# Substitutions in a nanobody designed against a Clostridium ESAT-6-like protein

The starting design was a 120-residue nanobody (VHH) modelled against a helical face of an ESAT-6-like protein from Clostridium. All structures and effects on binding described here were computed predictions, not measurements.

Target sequence: MLRCDITPEELKSSAKIFKSKSDEIMSRISGLKTSVDICGATWQGLGHDAFENKYKTIEKDIRNIAKNLDHIAWELNKTADSLKQADEREKRNFRAIF

Starting nanobody: QVQLQESGGGLVQAGGSLRLSCAASGSISVILLMGWYRQAPGKQRELVAHSLHLGSTIYADSVKGRFTISRDNAKNTVYLQMNSLKPEDTAVYYCNANIDTDDGGEEEYWGQGTQVTVSS

Predicted structure:
Amino acid sequence: MLRCDITPEELKSSAKIFKSKSDEIMSRISGLKTSVDICGATWQGLGHDAFENKYKTIEKDIRNIAKNLDHIAWELNKTADSLKQADEREKRNFRAIF
Amino acid sequence: QVQLQESGGGLVQAGGSLRLSCAASGSISVILLMGWYRQAPGKQRELVAHSLHLGSTIYADSVKGRFTISRDNAKNTVYLQMNSLKPEDTAVYYCNANIDTDDGGEEEYWGQGTQVTVSS
Repeated sequence: MLRCDITPEELKSSAKIFKSKSDEIMSRISGLKTSVDICGATWQGLGHDAFENKYKTIEKDIRNIAKNLDHIAWELNKTADSLKQADEREKRNFRAIF
Repeated sequence: QVQLQESGGGLVQAGGSLRLSCAASGSISVILLMGWYRQAPGKQRELVAHSLHLGSTIYADSVKGRFTISRDNAKNTVYLQMNSLKPEDTAVYYCNANIDTDDGGEEEYWGQGTQVTVSS
């Protein structure tokens, strides 16, 4: 069986990655919205209306992904803090024996 | 159960400012997202701004540079500072949040709306 020891520091590093990807997605949505608006200003017809309705749905789904990545980052930080407290408690107990 | 309570709407002249507030109360474990939508007469409801739990924000292009969203996590409250208001900003503004409750499950919540009217 492979040993899988995850440290509080590794969890905090992972949390930073999830936060960074959430931020990148939020920034990308803003850039994409601008491009869609530029196309909409010069393009009319039945295809345009169908595209805009689909885009609004996709945009909300992508914002939901960013929200969930942001939350995962928070949970990883919370777990890292919990593991650090537990590890420090074990170190104190061991020292008290000796 | 969660309730969103909005305040701060009103009538203001073009170029003026308003600050909207929305406070969340009830059995709240985590507020993953808070922010604002608006709906003008005869138009679809549109996103104005959202703030994620760890501080990332998004704004509608029409309000960038004029509106600022902020959160007070100790009070479970989100604010929308609206500067350089234009008649086109006239709408009902709705607080919106995704909140994870103590009894389980993330759900989406909406406030009752507050009217903002910008006169020429």

Numbering is sequential along each chain. The nanobody's CDR2 lay across target Met26, Asp70 and Trp74, while CDR1 rested on target Lys67 and His71. CDR3 formed salt bridges with target Lys60 and Lys67, and the framework added further contacts. Each trial made substitutions in the best nanobody so far, called the parent sequence.

## Trial 1: Val30→Met + Leu32→Thr + Leu52→Asn + Ile58→Tyr

In CDR1, Val30 touched target His71, and Leu32 touched Lys67 and His71. In CDR2, Leu52 lay against target Met26, Ala66, Lys67 and Asp70, and Ile58 against Met26, Ile29 and Arg63. The predicted outcome was a large loss of affinity, with no reliable placement. Polar replacements for the leucines may have weakened nonpolar packing.

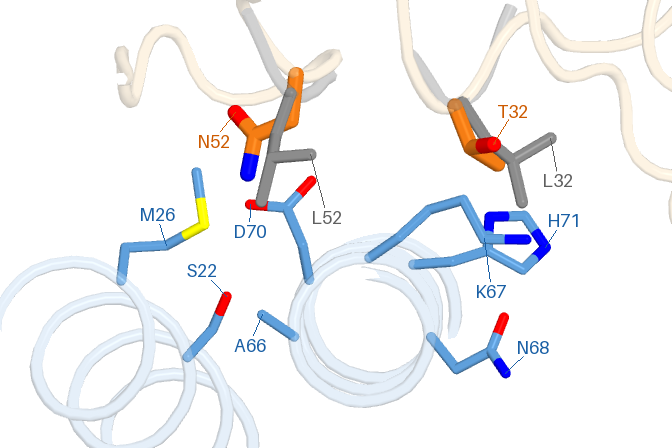
Leu52→Asn and Leu32→Thr overlaid on the parent pose near target Met26, Lys67 and His71, with old side chains gray, new ones orange and target residues blue. The close-ups each come from a single predicted structure, whose polar contacts are dashed; a bond that most other predictions lack is treated as absent in the text.

## Trial 2: His53→Asn + Glu106→Lys

His53 (CDR2) touched target Trp74 and made a backbone hydrogen bond to Asp70. Glu106 (CDR3) formed a salt bridge with target Lys67. Grafting these substitutions onto the parent sequence greatly loosened its predicted grip and left its position uncertain. The charge reversal plausibly turned attraction to Lys67 into repulsion.

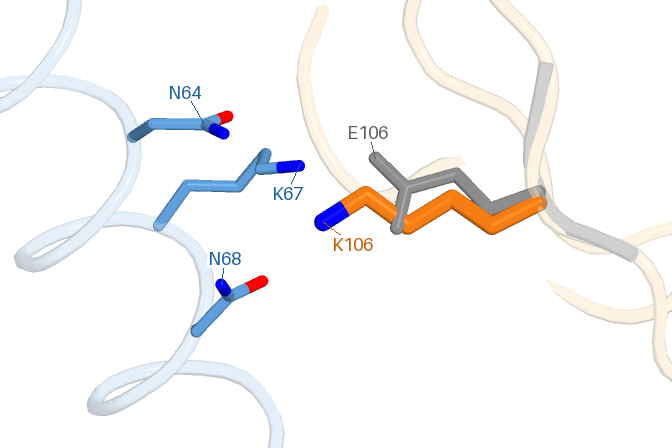
Glu106→Lys overlaid on the parent pose near target Asn64, Lys67 and Asn68.

## Trial 3: His50→Gln + Leu54→Asn

In CDR2, His50 only grazed target Arg63, whereas Leu54 nestled among target Lys19, Asp70, Ala73 and Trp74, its backbone hydrogen-bonded to Asp70. The variant sharply reduced predicted binding, and no dependable complex emerged. Asparagine was probably a poor substitute for leucine against the tryptophan ring.

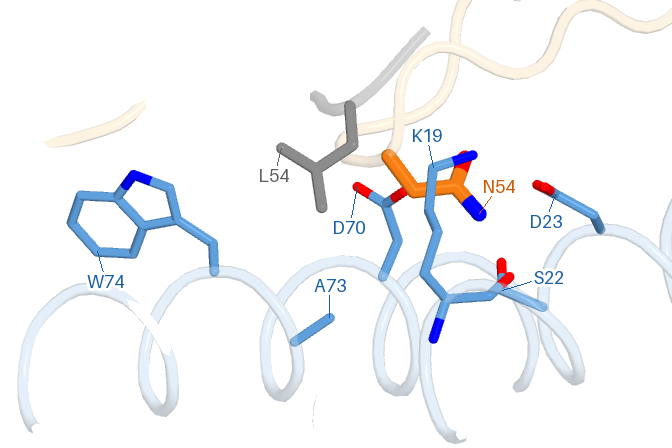
Leu54→Asn overlaid on the parent pose near target Lys19, Ala73 and Trp74.

## Trial 4: Ser56→Lys + Ile58→Val

Ser56 (CDR2) hydrogen-bonded to target Lys19 and Asp23 and touched Met26, which Ile58 also contacted. With these substitutions, modelled binding became far worse and the orientation was unresolved. Lysine may have been too bulky for the serine's site, and valine too short to fill the isoleucine's.

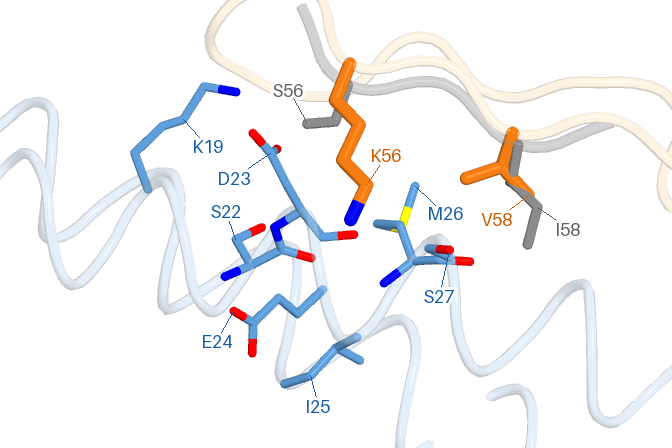
Ile58→Val and Ser56→Lys overlaid on the parent pose near target Lys19, Asp23 and Met26.

## Trial 5: Leu33→Ile + Glu106→Asp

Leu33 (CDR1) leaned on target Lys67, the salt-bridge partner of Glu106. A steep loss of affinity was predicted, without a credible binding position. Although both changes were conservative, the shorter aspartate may have struggled to reach the lysine.

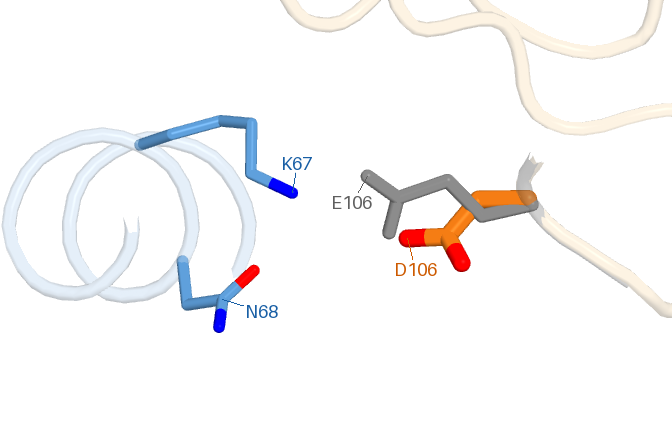
Glu106→Asp overlaid on the parent pose near target Lys67 and Asn68.

## Trial 6: Leu32→Ser + Leu52→Asn

Both leucines rested on target Lys67, with Leu32 also reaching His71 and Leu52 reaching Met26. Replacing them weakened the predicted grip severely, and the nanobody could not be placed reliably. As in trial 1, polar groups probably suited the lysine's hydrocarbon stem poorly.

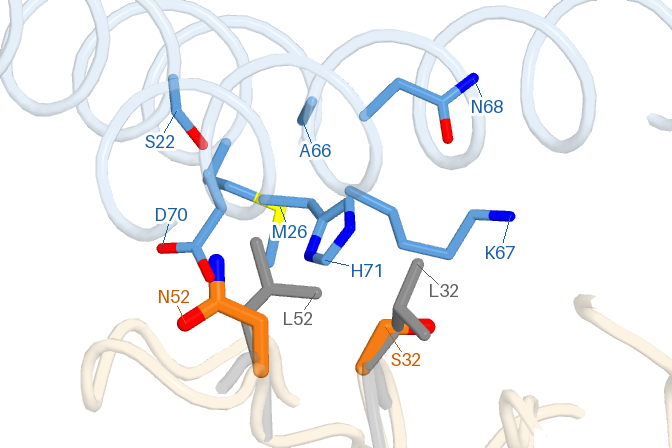
Leu52→Asn and Leu32→Ser overlaid on the parent pose near target Met26, Lys67 and His71.

## Trial 7: Leu32→Ala + Ser56→Leu

Leu32 spanned target Lys67 and His71, and Ser56 sat beside target Lys19 and Asp23. This variant cut predicted binding drastically and had no well-defined pose. Both new residues were nonpolar, so size was a likelier explanation: too little at position 32, too much at 56, or both.

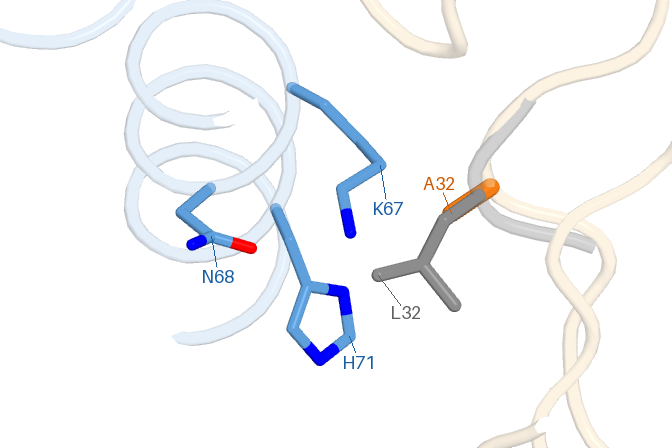
Leu32→Ala overlaid on the parent pose near target Lys67, Asn68 and His71.

## Trial 8: Leu32→Ile + Leu54→Ile + Ile58→Val + Glu106→Gln

Leu32, Leu54 and Ile58 covered target His71, Trp74 and Ile29, respectively, and Glu106 paired with target Lys67. Here, computed binding became much worse, with no trustworthy arrangement. Glutamine removed a charge, and the branching of isoleucine near the backbone may have fitted the leucine sites badly.

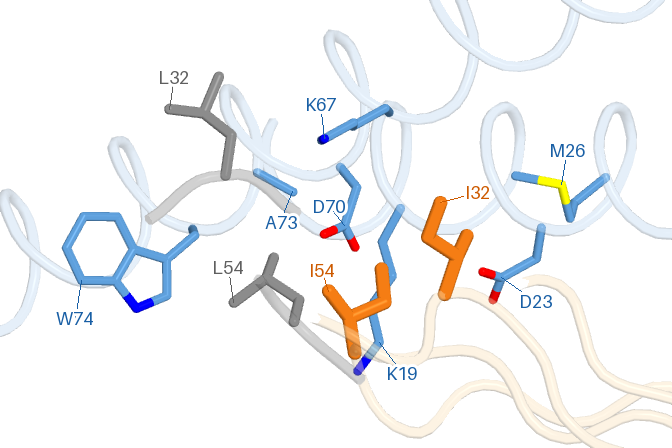
Leu54→Ile and Leu32→Ile near target Lys67, Asp70 and Trp74.

## Trial 9: Leu52→Ile + Ser56→Asp

Leu52 and Ser56 both touched target Met26, and the serine also bonded to target Lys19 and Asp23. The prediction was a large loss of affinity and an unsettled pose. The new aspartate may have been repelled by target Asp23, or isoleucine may have had the wrong shape.

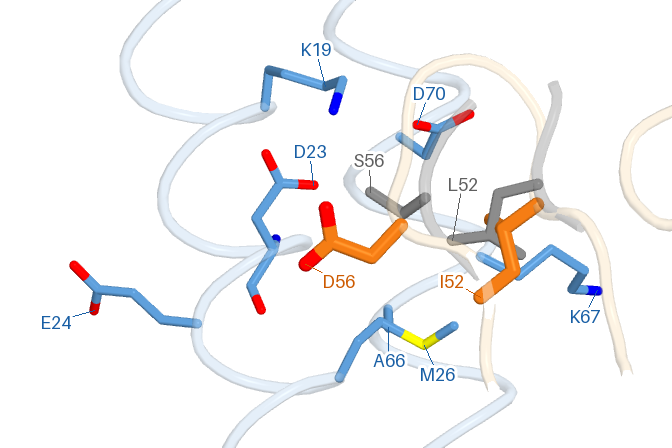
Leu52→Ile and Ser56→Asp overlaid on the parent pose near target Asp23, Met26 and Asp70.

## Trial 10: Val30→Ile + Ile58→Leu

Val30 contacted target His71, and Ile58 contacted target Met26, Ile29 and Arg63. Introducing this pair improved the predicted grip, and the variant became the parent sequence.

Ile30 now lay on target Trp74. Leu58 retained target Ile29 and Arg63 but exchanged Met26 for Ser30. Both sites stayed hydrophobic, suggesting a better fit of shape, although neither substitution could be credited alone.

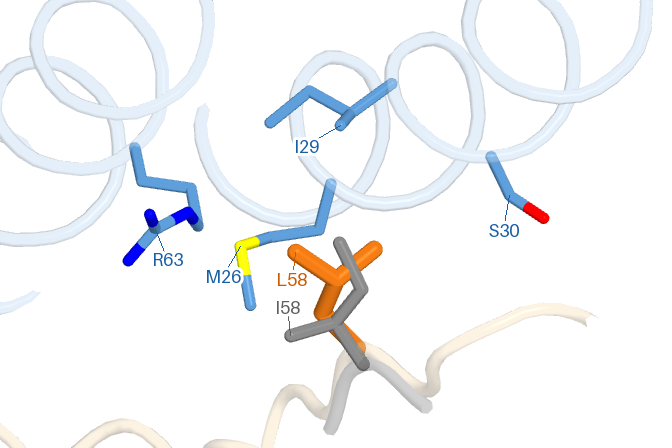
Ile58→Leu near target Met26, Ile29, Ser30 and Arg63.

## Trial 11: Leu54→Ile + Asn98→Pro

Leu54 sat against target Ala73 and Trp74, and Asn98 (CDR3) touched target Lys67. The variant reduced predicted binding heavily and yielded no convincing complex. Proline may have distorted the base of CDR3, while isoleucine may again have fitted poorly.

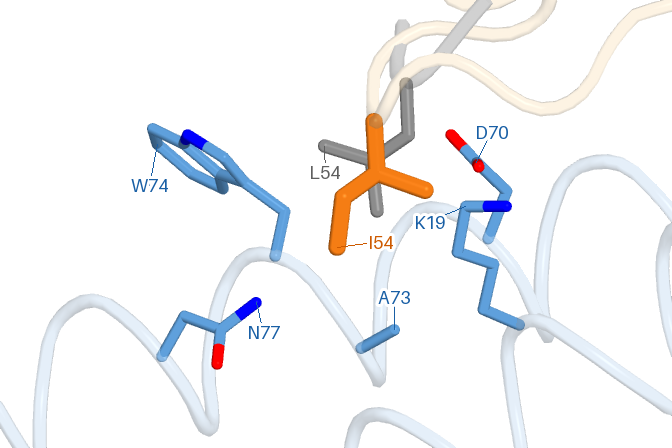
Leu54→Ile near target Lys19, Asp70, Ala73 and Trp74.

## Trial 12: Asn98→Asp + Asp100→Glu

In CDR3, Asn98 rested on target Lys67 and Asp100 merely brushed target His71. With these changes, modelled binding got better, and both were carried forward.

Asp98 kept its packing and added a salt bridge to target Lys67, a plausible source of the gain since aspartate supplies charge with almost the same shape. Glu100 remained marginal. Contact with target Arg63 was gained by nanobody Leu33 and lost by Leu47 and Leu58.

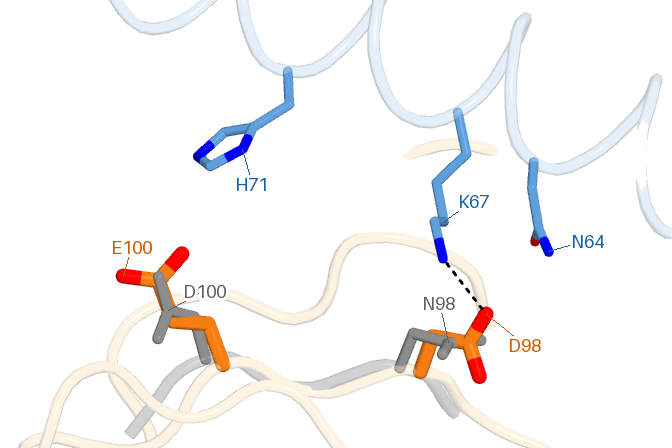
Asn98→Asp and Asp100→Glu near target Asn64, Lys67 and His71.

## Trial 13: Leu54→Trp + Ser56→Arg

Leu54 occupied the patch between target Lys19 and Trp74, and Ser56 by now bonded only to target Asp23. Predicted affinity fell steeply, and the placement became unreliable. Arginine could in principle have paired with Asp23, but the larger side chains probably crowded the CDR2 tip.

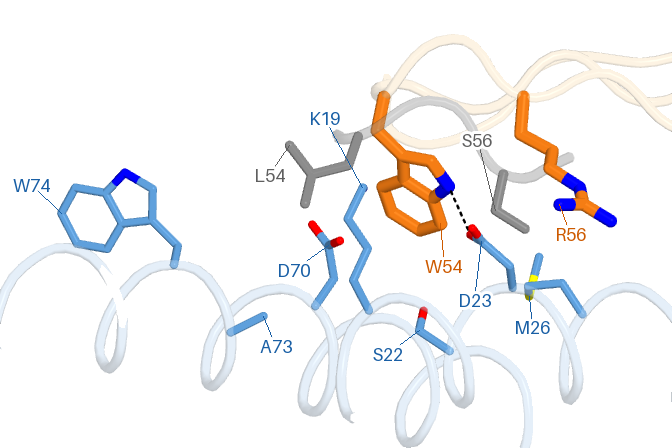
Leu54→Trp and Ser56→Arg near target Lys19, Asp23 and Trp74.

## Trial 14: Ile30→Val + Asp98→Glu

Ile30 touched target Trp74, and Asp98 both packed against and paired with target Lys67. These substitutions left the predicted grip essentially unchanged, and the parent sequence was retained.

Val30 still reached target Trp74. The longer Glu98 formed salt bridges with target Arg63 and Lys67, but its packing on Lys67 disappeared, as did the contacts of nanobody Tyr37 and His50 with Arg63. Gains and losses may have cancelled.

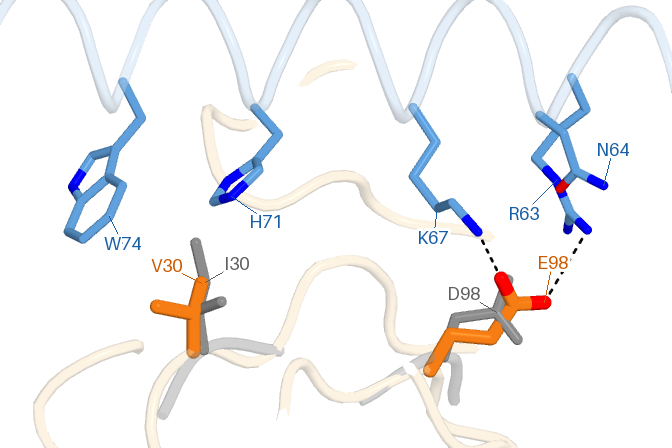
Asp98→Glu and Ile30→Val near target Arg63, Lys67 and Trp74.

## Trial 15: Leu32→Val + Leu52→Pro + Leu54→Glu + Tyr59→Leu

The three leucines covered target Met26, Lys67, His71 and Trp74 between them, while Tyr59 (CDR2) made no consistent contact. The variant greatly diminished predicted binding and lacked a clear orientation. Proline may have bent CDR2, and glutamate would have brought like charge near target Asp70.

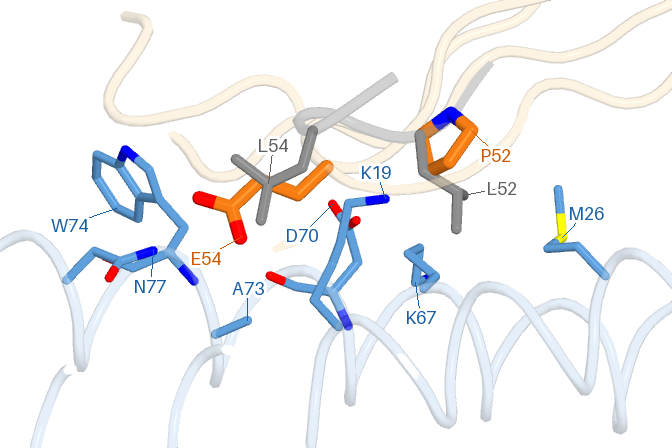
Leu52→Pro and Leu54→Glu overlaid on the parent pose near target Met26, Asp70 and Trp74.

## Trial 16: Leu32→Met + Leu54→Gly + Leu58→Ile + Glu100→Ser

Leu32 touched target Lys67 and His71, Leu54 the Trp74 patch, and Leu58 target Ile29 and Ser30. Glu100 scarcely reached target His71. For this combination, computed binding was far worse and the pose doubtful. Glycine removed the side chain at 54 and added flexibility, making it a likely contributor.

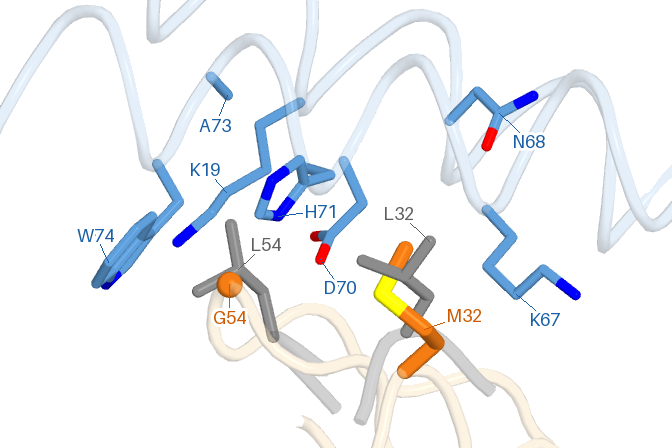
Leu54→Gly and Leu32→Met near target Lys67, His71 and Trp74.

## Trial 17: Leu32→Met + Leu33→Ala + His53→Asn + Ser56→Ala

Leu32 contacted target Lys67 and His71, and Leu33 target Arg63 and Lys67. His53 engaged target Asp70 and Trp74, and Ser56 bonded to target Asp23. The predicted outcome was a gain of affinity, and all four substitutions were kept.

Met32 preserved the leucine's contacts, and Ala33 retained only target Lys67. Asn53 lost target Trp74 but kept the backbone bond to Asp70, while Ala56 traded its hydrogen bond for packing on target Met26. Nanobody Leu47 and Leu58 regained target Arg63, His50 lost a hydrogen bond to it, and Glu100 gained one to target His71.

Smaller side chains may have let the loops settle closer. The tolerance of Met32 and Asn53 here suggested that their companion substitutions drove the losses in trials 16 and 2.

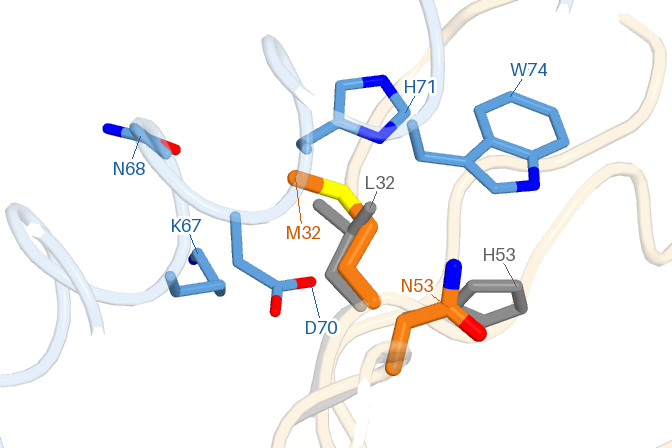
Leu32→Met and His53→Asn near target Lys67, Asp70, His71 and Trp74.

## Final design

The trial 17 variant was the best overall. It was predicted to bind far better than the start, with moderate confidence in its interface. It carried Val30→Ile + Leu32→Met + Leu33→Ala + His53→Asn + Ser56→Ala + Ile58→Leu + Asn98→Asp + Asp100→Glu.

Final nanobody: QVQLQESGGGLVQAGGSLRLSCAASGSISIIMAMGWYRQAPGKQRELVAHSLNLGATLYADSVKGRFTISRDNAKNTVYLQMNSLKPEDTAVYYCNADIETDDGGEEEYWGQGTQVTVSS

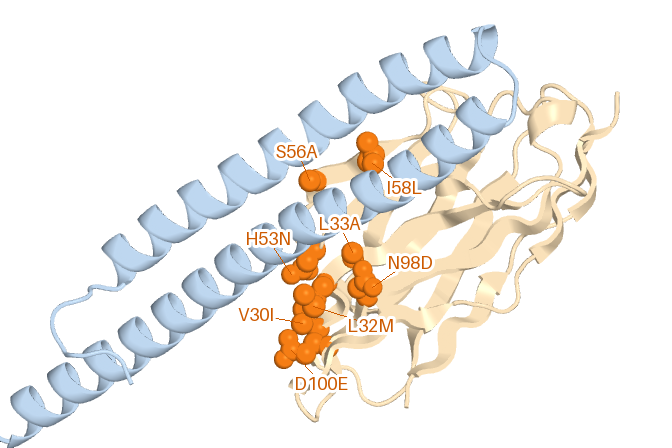
The final complex, with the target pale blue, the nanobody pale orange and side chains differing from the start as orange spheres.

## What the predictions favored

Because substitutions were always combined, these preferences remained inferences. The predictions favored leucine at nanobody positions 52 and 54, covering target Met26, Ala66, Ala73 and Trp74, with backbone bonds from 53 and 54 to target Asp70. Every variant replacing either leucine, even with isoleucine, fared far worse.

Around target Lys67, they favored leucine or methionine at nanobody position 32, an acidic residue at 98 and glutamate at 106. Elsewhere on the nanobody, they favored valine or isoleucine at 30, a small residue at 56 and leucine at 58. Nanobody Tyr37 bonded to target Arg63, and Glu108 paired with target Lys60.

The changes to avoid were short or β-branched residues at 32, bulk or charge at 56, proline at 52 or 98, and shortening, neutralizing or reversing the acidic side chain at 106.